Interviewer: Which surface of the target, a bacterial rhodanese domain-containing protein, does this nanobody cover?

The target sequence is MKNIAISKDILKEYCIIDVRTPSEWRSGVIEEAELIALCDDNGFMNENFIQEFQSRIDYQNKNIAFVCATGSRSRHTAIMIEDALGIECVNLDGGMVSLLAQGYEAVKKDI

The starting nanobody is QVQLVESGGGLVQPGGSLRLSCAASGFGVSNYLMTWVRQAPGKGPEWIATIERDGDTDYADSTKGRFTISRDNAKNTLYLQMTSLKPEDTALYYCARDRRFGDGTVIYMYRGPGTQVTVSS

Predicted complex (target, then binder):
């Protein structure tokens, strides 16, 4: 797992997975990001996370990066996926909080 | 490796009692905040009871006064004593060890497969 500081300049280098809760997504996401929650709004673990990742993400052909609010949940997620699937993943350190502070205009999705 | 295995569920009549057990391995139950959670058919998970490292307990309003969380550190086992059971208590019951992340998020990351409690006449 590589820990890389999030910046606007690197977003297009990755297939980005936002692992925040659905409530957090409603306030704005990275436009190209895939949305797969690590847990629901009540803190219960998404037991299907790895299955959803495998079915939705072309992880063998893309550079995988995870993002959350600050980087803590996404770091855990990157390690979990590397352990399960044997691929190298990136954690975008600083998360959405840092990215928004840099002036990124998050996209609101109605989901 | 962290494992949690629940037992003690079954079919019980309204007003009855059951004691659920959660056998832990790979960690000590007294070293973590431990939680009972239930999930009824077609519903989301519901927090039931928590026991903290120091032994302090907290309960959901729906089960307060009827359910008691406890632990046996020598057996590395968590318990849920349930009394005055109602049909509304029918659910899959599981124990969990939580994790708190740096952004304040709490996730119930480790749980067992659960034990079924069915309250029916």
């Amino acid at each position: 797992m590589k820990n890389i500081a999030i910046s606007k300049d690197i977003l297009k280098e990755y297939c980005i997975i936002d692992v925040r809760t659905p409530s957090e997504w409603r306030s704005g996401v990275i436009e190209e990001a895939e949305l797969i929650a690590l847990c629901d709004d009540n803190g219960f673990m998404n037991e299907n996370f790895i299955q959803e990742f495998q079915s939705r993400i072309d992880y063998q052909n893309k550079n995988i990066a995870f993002v959350c609010a600050t980087g803590s949940r996404s770091r855990h997620t990157a390690i979990m996926i590397e352990d399960a699937l044997g691929i190298e993943c990136v954690n975008l350190d600083g998360g959405m909080v840092s990215l928004l502070a840099q002036g990124y205009e998050a996209v609101k999705k109605d989901i | 490796q962290v494992q949690l295995v629940e037992s003690g569920g079954g079919l019980v009549q309204p007003g009855g009692s059951l004691r659920l057990s959660c056998a832990a391995s790979g960690f000590g139950v007294s070293n973590y905040l431990m939680t009972w959670v239930r999930q009824a058919p077609g519903k989301g998970p519901e927090w039931i009871a928590t026991i903290e490292r120091d032994g302090d307990t907290d309960y959901a309003d729906s089960t307060k006064g009827r359910f008691t969380i406890s632990r046996d550190n020598a057996k590395n086992t968590l318990y849920l004593q349930m009394t005055s059971l109602k049909p509304e208590d029918t659910a899959l019951y599981y124990c969990a060890r939580d994790r708190r992340f740096g952004d304040g998020t709490v996730i119930y990351m480790y749980r067992g497969p659960g034990t079924q409690v069915t309250v029916s006449s």

Designer: It covers loop residues L38, C39, N42, G43, F44, M45, A69 and T70, plus helical residues S72, R73 and H76. All structures and outcomes here are computed, not measured. Numbering runs sequentially along each chain, without an antibody scheme.

The binder's CDR3 loop supplies most contacts. Its R99, F101, D103 and T105 face the target's T70 to H76 stretch, its Y108 lies against target G43 and F44, and its I107 and M109 span both regions.

Interviewer: Is binding worse or better with binder replacements V to Y at position 106, I to L at 107 and Y to M at 108?

Designer: Far worse, by prediction. In the baseline, our best design so far, I107 nestles against target L38, C39, M45 and R73, Y108 pairs backbones with target G43, and V106 only grazes that glycine. The candidate cannot be placed reliably, so its contacts offer no explanation.

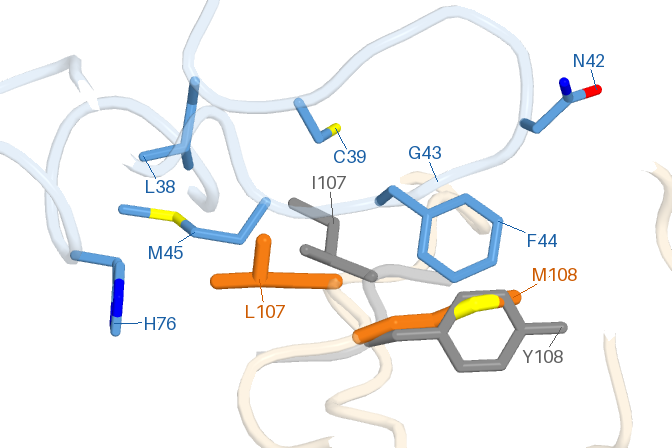
I to L at position 107 and Y to M at 108 near target L38, F44 and M45, with old side chains gray, new ones orange and target residues blue. Throughout, dashed lines are the polar contacts of just the one model drawn; the text goes by what most predictions agree on, which may be fewer bonds.

Interviewer: Are I to H at position 107 and M to H at 109 likely to strengthen binding?

Designer: No, they are predicted to weaken it greatly. Both original side chains touch target M45, and M109 also meets target H76. The new pose is uncertain, but polar histidines may suit this greasy patch poorly.

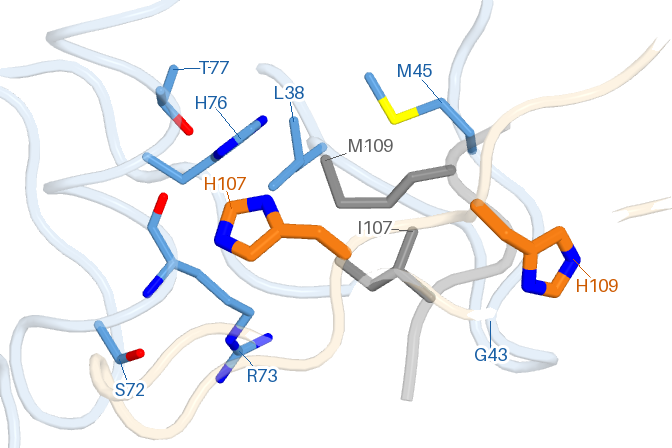
I to H at position 107 and M to H at 109, overlaid on the earlier pose near target L38, M45 and H76.

Interviewer: Suppose F to Q at position 101 and D to N at 103 are present. Is this a poorer binder?

Designer: Yes, a far poorer one in the predictions. Baseline F101 covers target S72, R73 and H76, while D103 forms a salt bridge with that arginine. No dependable pose emerges, though losing the ring, the charge or both could be responsible.

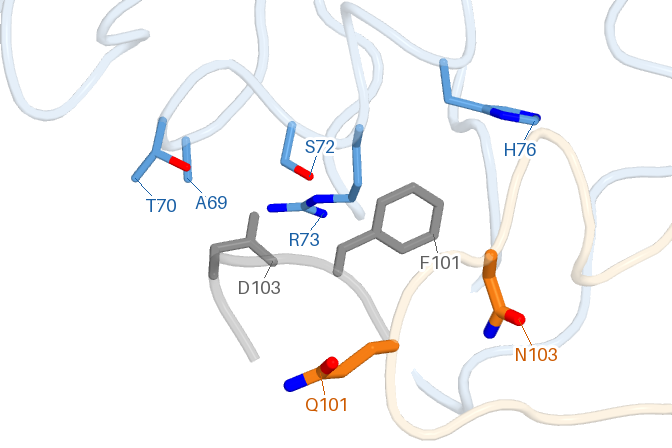
F to Q at position 101 and D to N at 103, overlaid on the earlier pose near target T70, R73 and H76.

Interviewer: Verdict on D to S at position 54, D to E at 58 and R to I at 99?

Designer: Beneficial, as modelled, and all three enter the baseline. The two CDR2 positions make no lasting target contact before or after. Position 99 trades a hydrogen bond to target H76 for a light touch. Removing a positive charge near a helix bearing arginine may help, but no replacement earns individual credit.

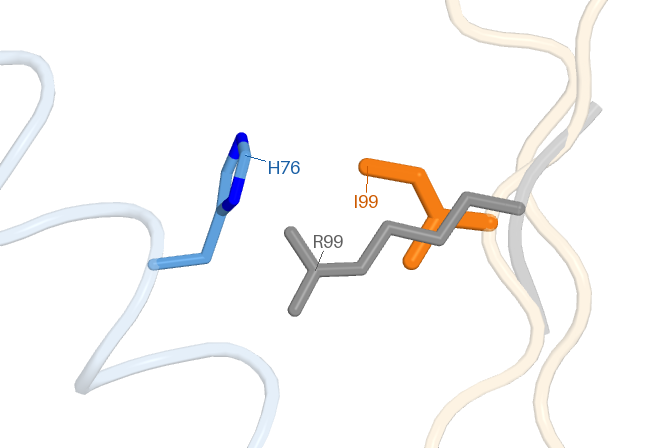
R to I at position 99, beside target H76.

Interviewer: Relative to that baseline, does I to M at position 99 give a tighter or looser binder?

Designer: Tighter, by prediction, so M99 stays. Where isoleucine only brushes target H76, methionine settles against it. Its longer, flexible side chain probably reaches the ring more easily.

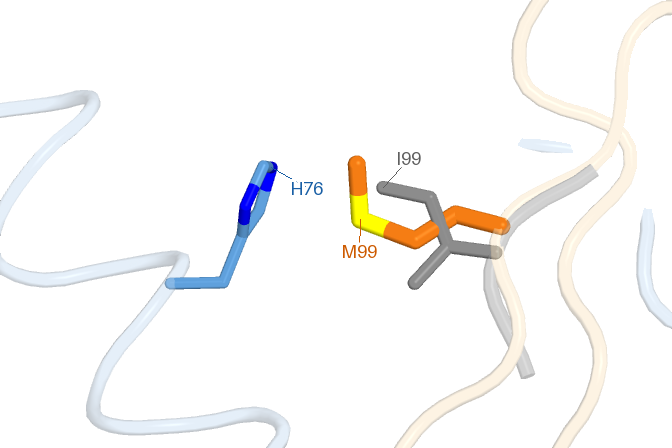
I to M at position 99, beside target H76.

Interviewer: Does the candidate with Y to F at position 108 bind more tightly than the baseline?

Designer: No, its computed binding is much weaker. Phenylalanine keeps the baseline's backbone hydrogen bonds to target G43 and M45 and still meets F44, but packing against G43 disappears. The tyrosine hydroxyl seems important, although this small contact change hardly explains so large a drop.

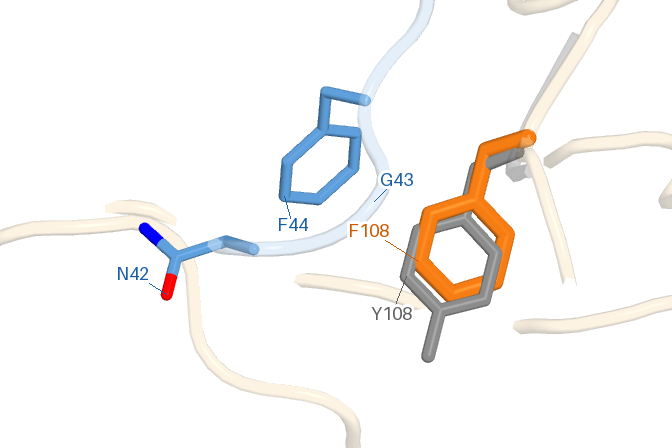
Y to F at position 108, near target N42, G43 and F44.

Interviewer: Is binding worse or better with Y to Q at position 108?

Designer: Much worse, as modelled. Glutamine still touches target F44 and bonds to the G43 backbone, but loses the G43 packing and the M45 hydrogen bond. In the binder framework, V37 gains contact with target F44 as R111 loses it, and P45 leaves target N42. Polarity alone apparently cannot stand in for tyrosine.

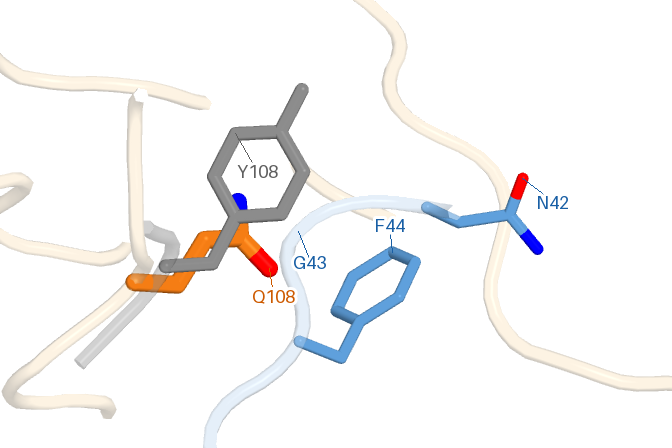
Y to Q at position 108, near target N42, G43 and F44.

Interviewer: Are G to T at position 28 and D to S at 98 likely to strengthen binding?

Designer: Yes, stronger binding is predicted, and both are carried forward. Neither position, in CDR1 and CDR3 respectively, touches the target consistently before or after, so contacts do not explain the gain. An effect on loop shape is possible.

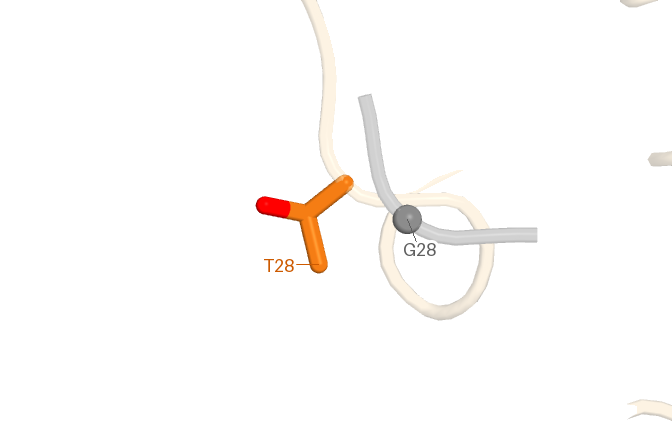
G to T at position 28, with no target residue near enough to draw.

Interviewer: Suppose we have T to Y at position 105, I to N at 107 and Y to T at 108. Does binding suffer?

Designer: Yes, severely, by prediction. Baseline T105 and I107 both lean on target R73, and Y108 on target F44. The candidate has no trustworthy placement, but small polar residues at 107 and 108 plausibly remove needed packing surface.

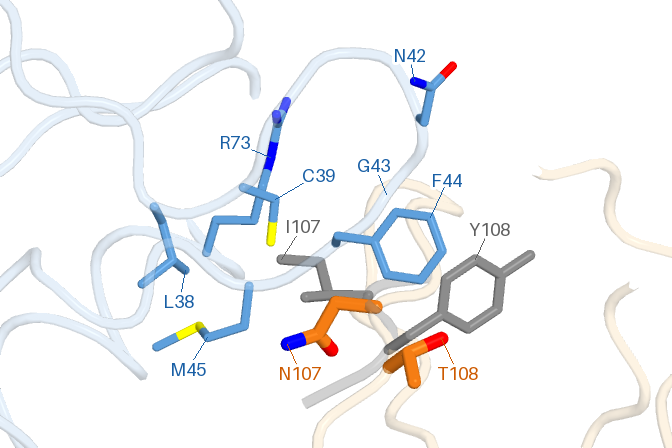
I to N at position 107 and Y to T at 108, near target L38, F44, M45 and R73.

Interviewer: Verdict on M to G at position 99, V to L at 106 and Y to R at 108?

Designer: Strongly detrimental in the predictions. Glycine gives up target H76, while leucine, like valine, merely grazes target G43. Arginine gains a hydrogen bond to the target's N42 backbone but loses the M45 bond and G43 packing. Binder I107 and M109 also shed contacts, and gains elsewhere apparently cannot compensate.

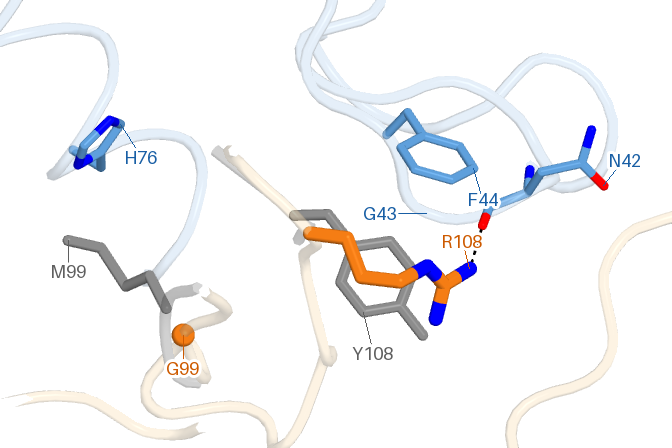
Y to R at position 108 and M to G at 99, with target N42, G43, F44 and H76.

Interviewer: Against the baseline, is the candidate with F to W at position 101 and T to I at 105 tighter or looser?

Designer: Far looser, as computed. Tryptophan meets the same target residues as phenylalanine, but position 105 lets go of target R73, and binder I107 loses target L38 and M45. Added bulk at either site may displace the loop.

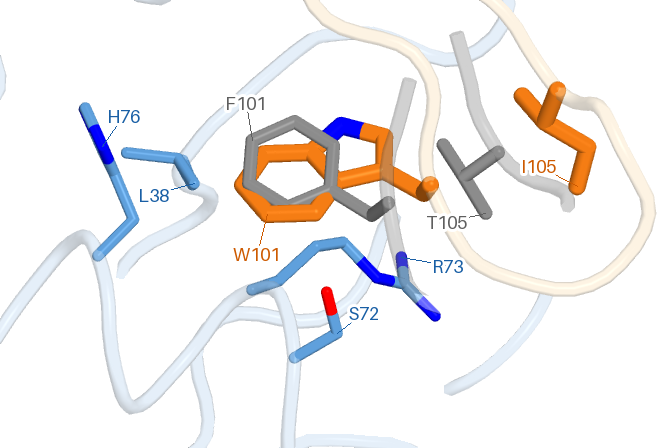
F to W at position 101 and T to I at 105, near target L38, S72, R73 and H76.

Interviewer: With M to H at position 99, T to Y at 105 and M to H at 109, does it bind more tightly?

Designer: No, far less tightly, by prediction. Tyrosine keeps target R73 and adds C39, but binder I107 loses that arginine. Target H76 is only skimmed by position 99 and no longer held by 109. Flexible methionines may fit around it better than histidines do.

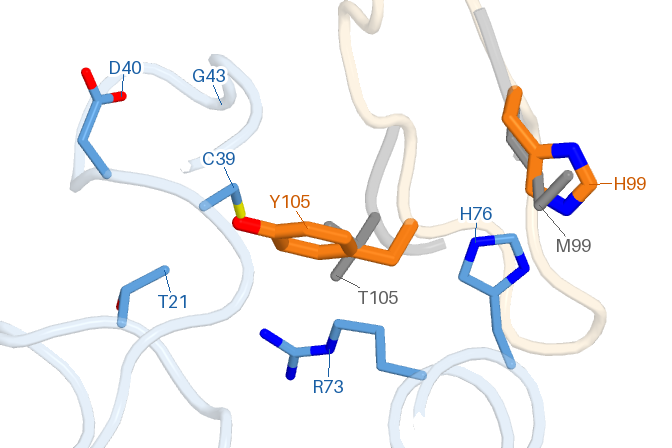
T to Y at position 105 and M to H at 99, near target C39, R73 and H76.

Interviewer: Is binding worse or better with T to G at position 28, S to D at 98 and M to R at 99?

Designer: Predicted binding is far worse. These restore three starting residues. R99 again hydrogen bonds to target H76, replacing methionine's packing, and binder Y94 picks up target F44. That fits a preference for nonpolar contact at 99, though the other reversions may contribute.

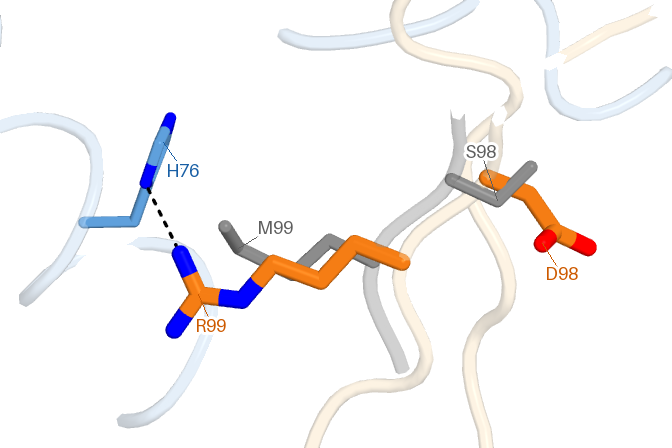
M to R at position 99 and S to D at 98, with target H76.

Interviewer: Are F to M at position 101 and I to V at 107 likely to strengthen binding?

Designer: No, a large loss is expected. Methionine keeps target S72 and R73 but misses H76. Valine retains only target C39, dropping L38, M45 and R73, and binder T105 also leaves that arginine. The smaller side chains probably underfill the interface.

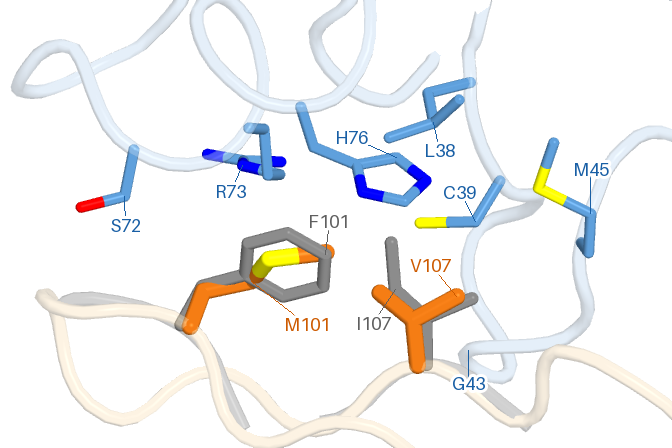
I to V at position 107 and F to M at 101, near target L38, C39, M45, R73 and H76.

Interviewer: Suppose it carries F to Q at position 101, I to L at 107 and M to N at 109. Is it a poorer binder?

Designer: Yes, much poorer, as modelled. The original trio forms a hydrophobic face across target M45, R73 and H76. Making two of them polar and reshaping the third may disrupt it, but the new arrangement is too uncertain to tell.

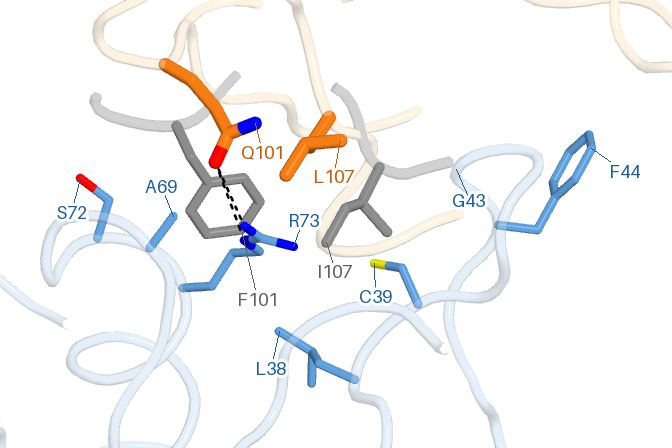
I to L at position 107 and F to Q at 101, near target L38, C39, S72 and R73.

Interviewer: Verdict on D to I at position 103?

Designer: Detrimental, with a plain drop in predicted binding. Aspartate touches target T70 and pairs with the positive R73, whereas isoleucine holds neither. Binder T105 loses that arginine too, suggesting the salt bridge helps organize neighboring contacts.

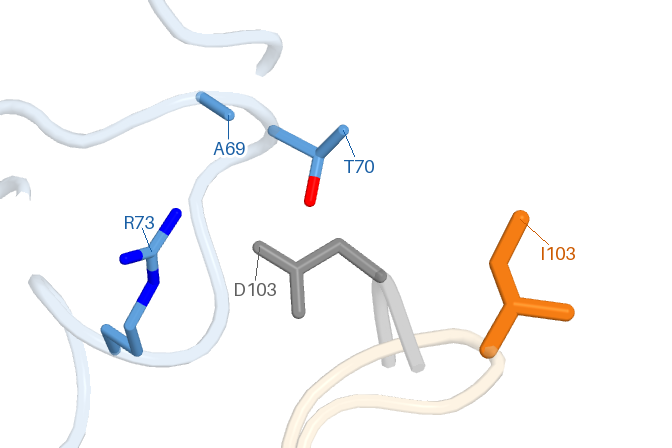
D to I at position 103, near target A69, T70 and R73.

Interviewer: Relative to the baseline, do F to W at position 101 and T to E at 105 make binding tighter or looser?

Designer: Much looser, by prediction. Baseline F101 and T105 both rest against target R73. Glutamate might seem a natural partner for arginine, but this candidate finds no convincing pose, leaving the cause unresolved.

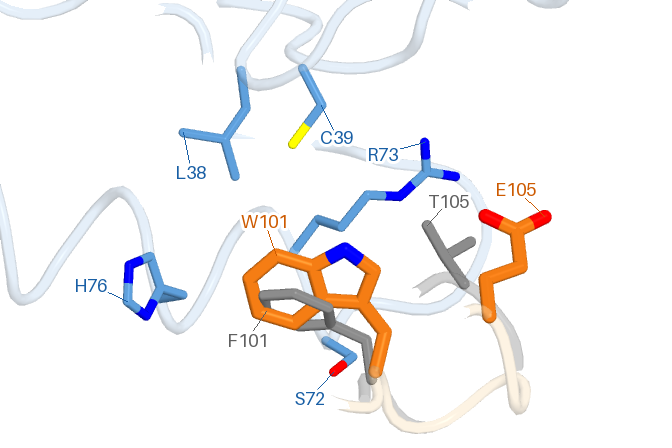
F to W at position 101 and T to E at 105, near target S72, R73 and H76.

Interviewer: Which design comes out best overall?

Designer: The one with G to T at position 28, D to S at 54, D to E at 58, D to S at 98 and R to M at 99. Its predicted binding is far better than the start's, and its interface is modelled with confidence.

Its sequence is QVQLVESGGGLVQPGGSLRLSCAASGFTVSNYLMTWVRQAPGKGPEWIATIERSGDTEYADSTKGRFTISRDNAKNTLYLQMTSLKPEDTALYYCARSMRFGDGTVIYMYRGPGTQVTVSS

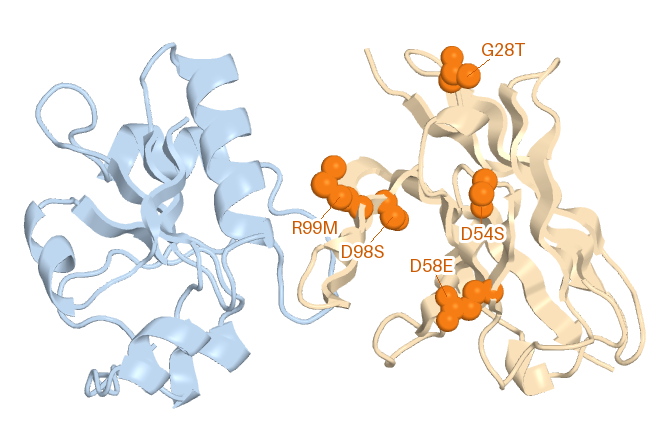
The final complex, with the target pale blue, the binder pale orange and side chains that differ from the start as orange spheres.

Interviewer: What does this target want from a binder?

Designer: The predictions favor a largely hydrophobic CDR3 face with a well-placed negative charge. Single replacements support tyrosine at 108 against target G43 and F44, methionine at 99 against target H76, and aspartate at 103 opposite target R73.

Grouped replacements give less direct support for isoleucine at 107 among target L38, C39, M45 and R73, phenylalanine at 101 over the helix, a compact threonine at 105, and methionine at 109 bridging target M45 and H76. Outside the contacts, binder T28 and S98 are favored as a pair.

The predictions argue against losing the ring or hydroxyl at 108, removing the charge at 103, or making the hydrophobic positions smaller or polar. Even conservative replacements at 101 and 107 appear only in candidates that fare far worse, so shape probably matters alongside hydrophobicity.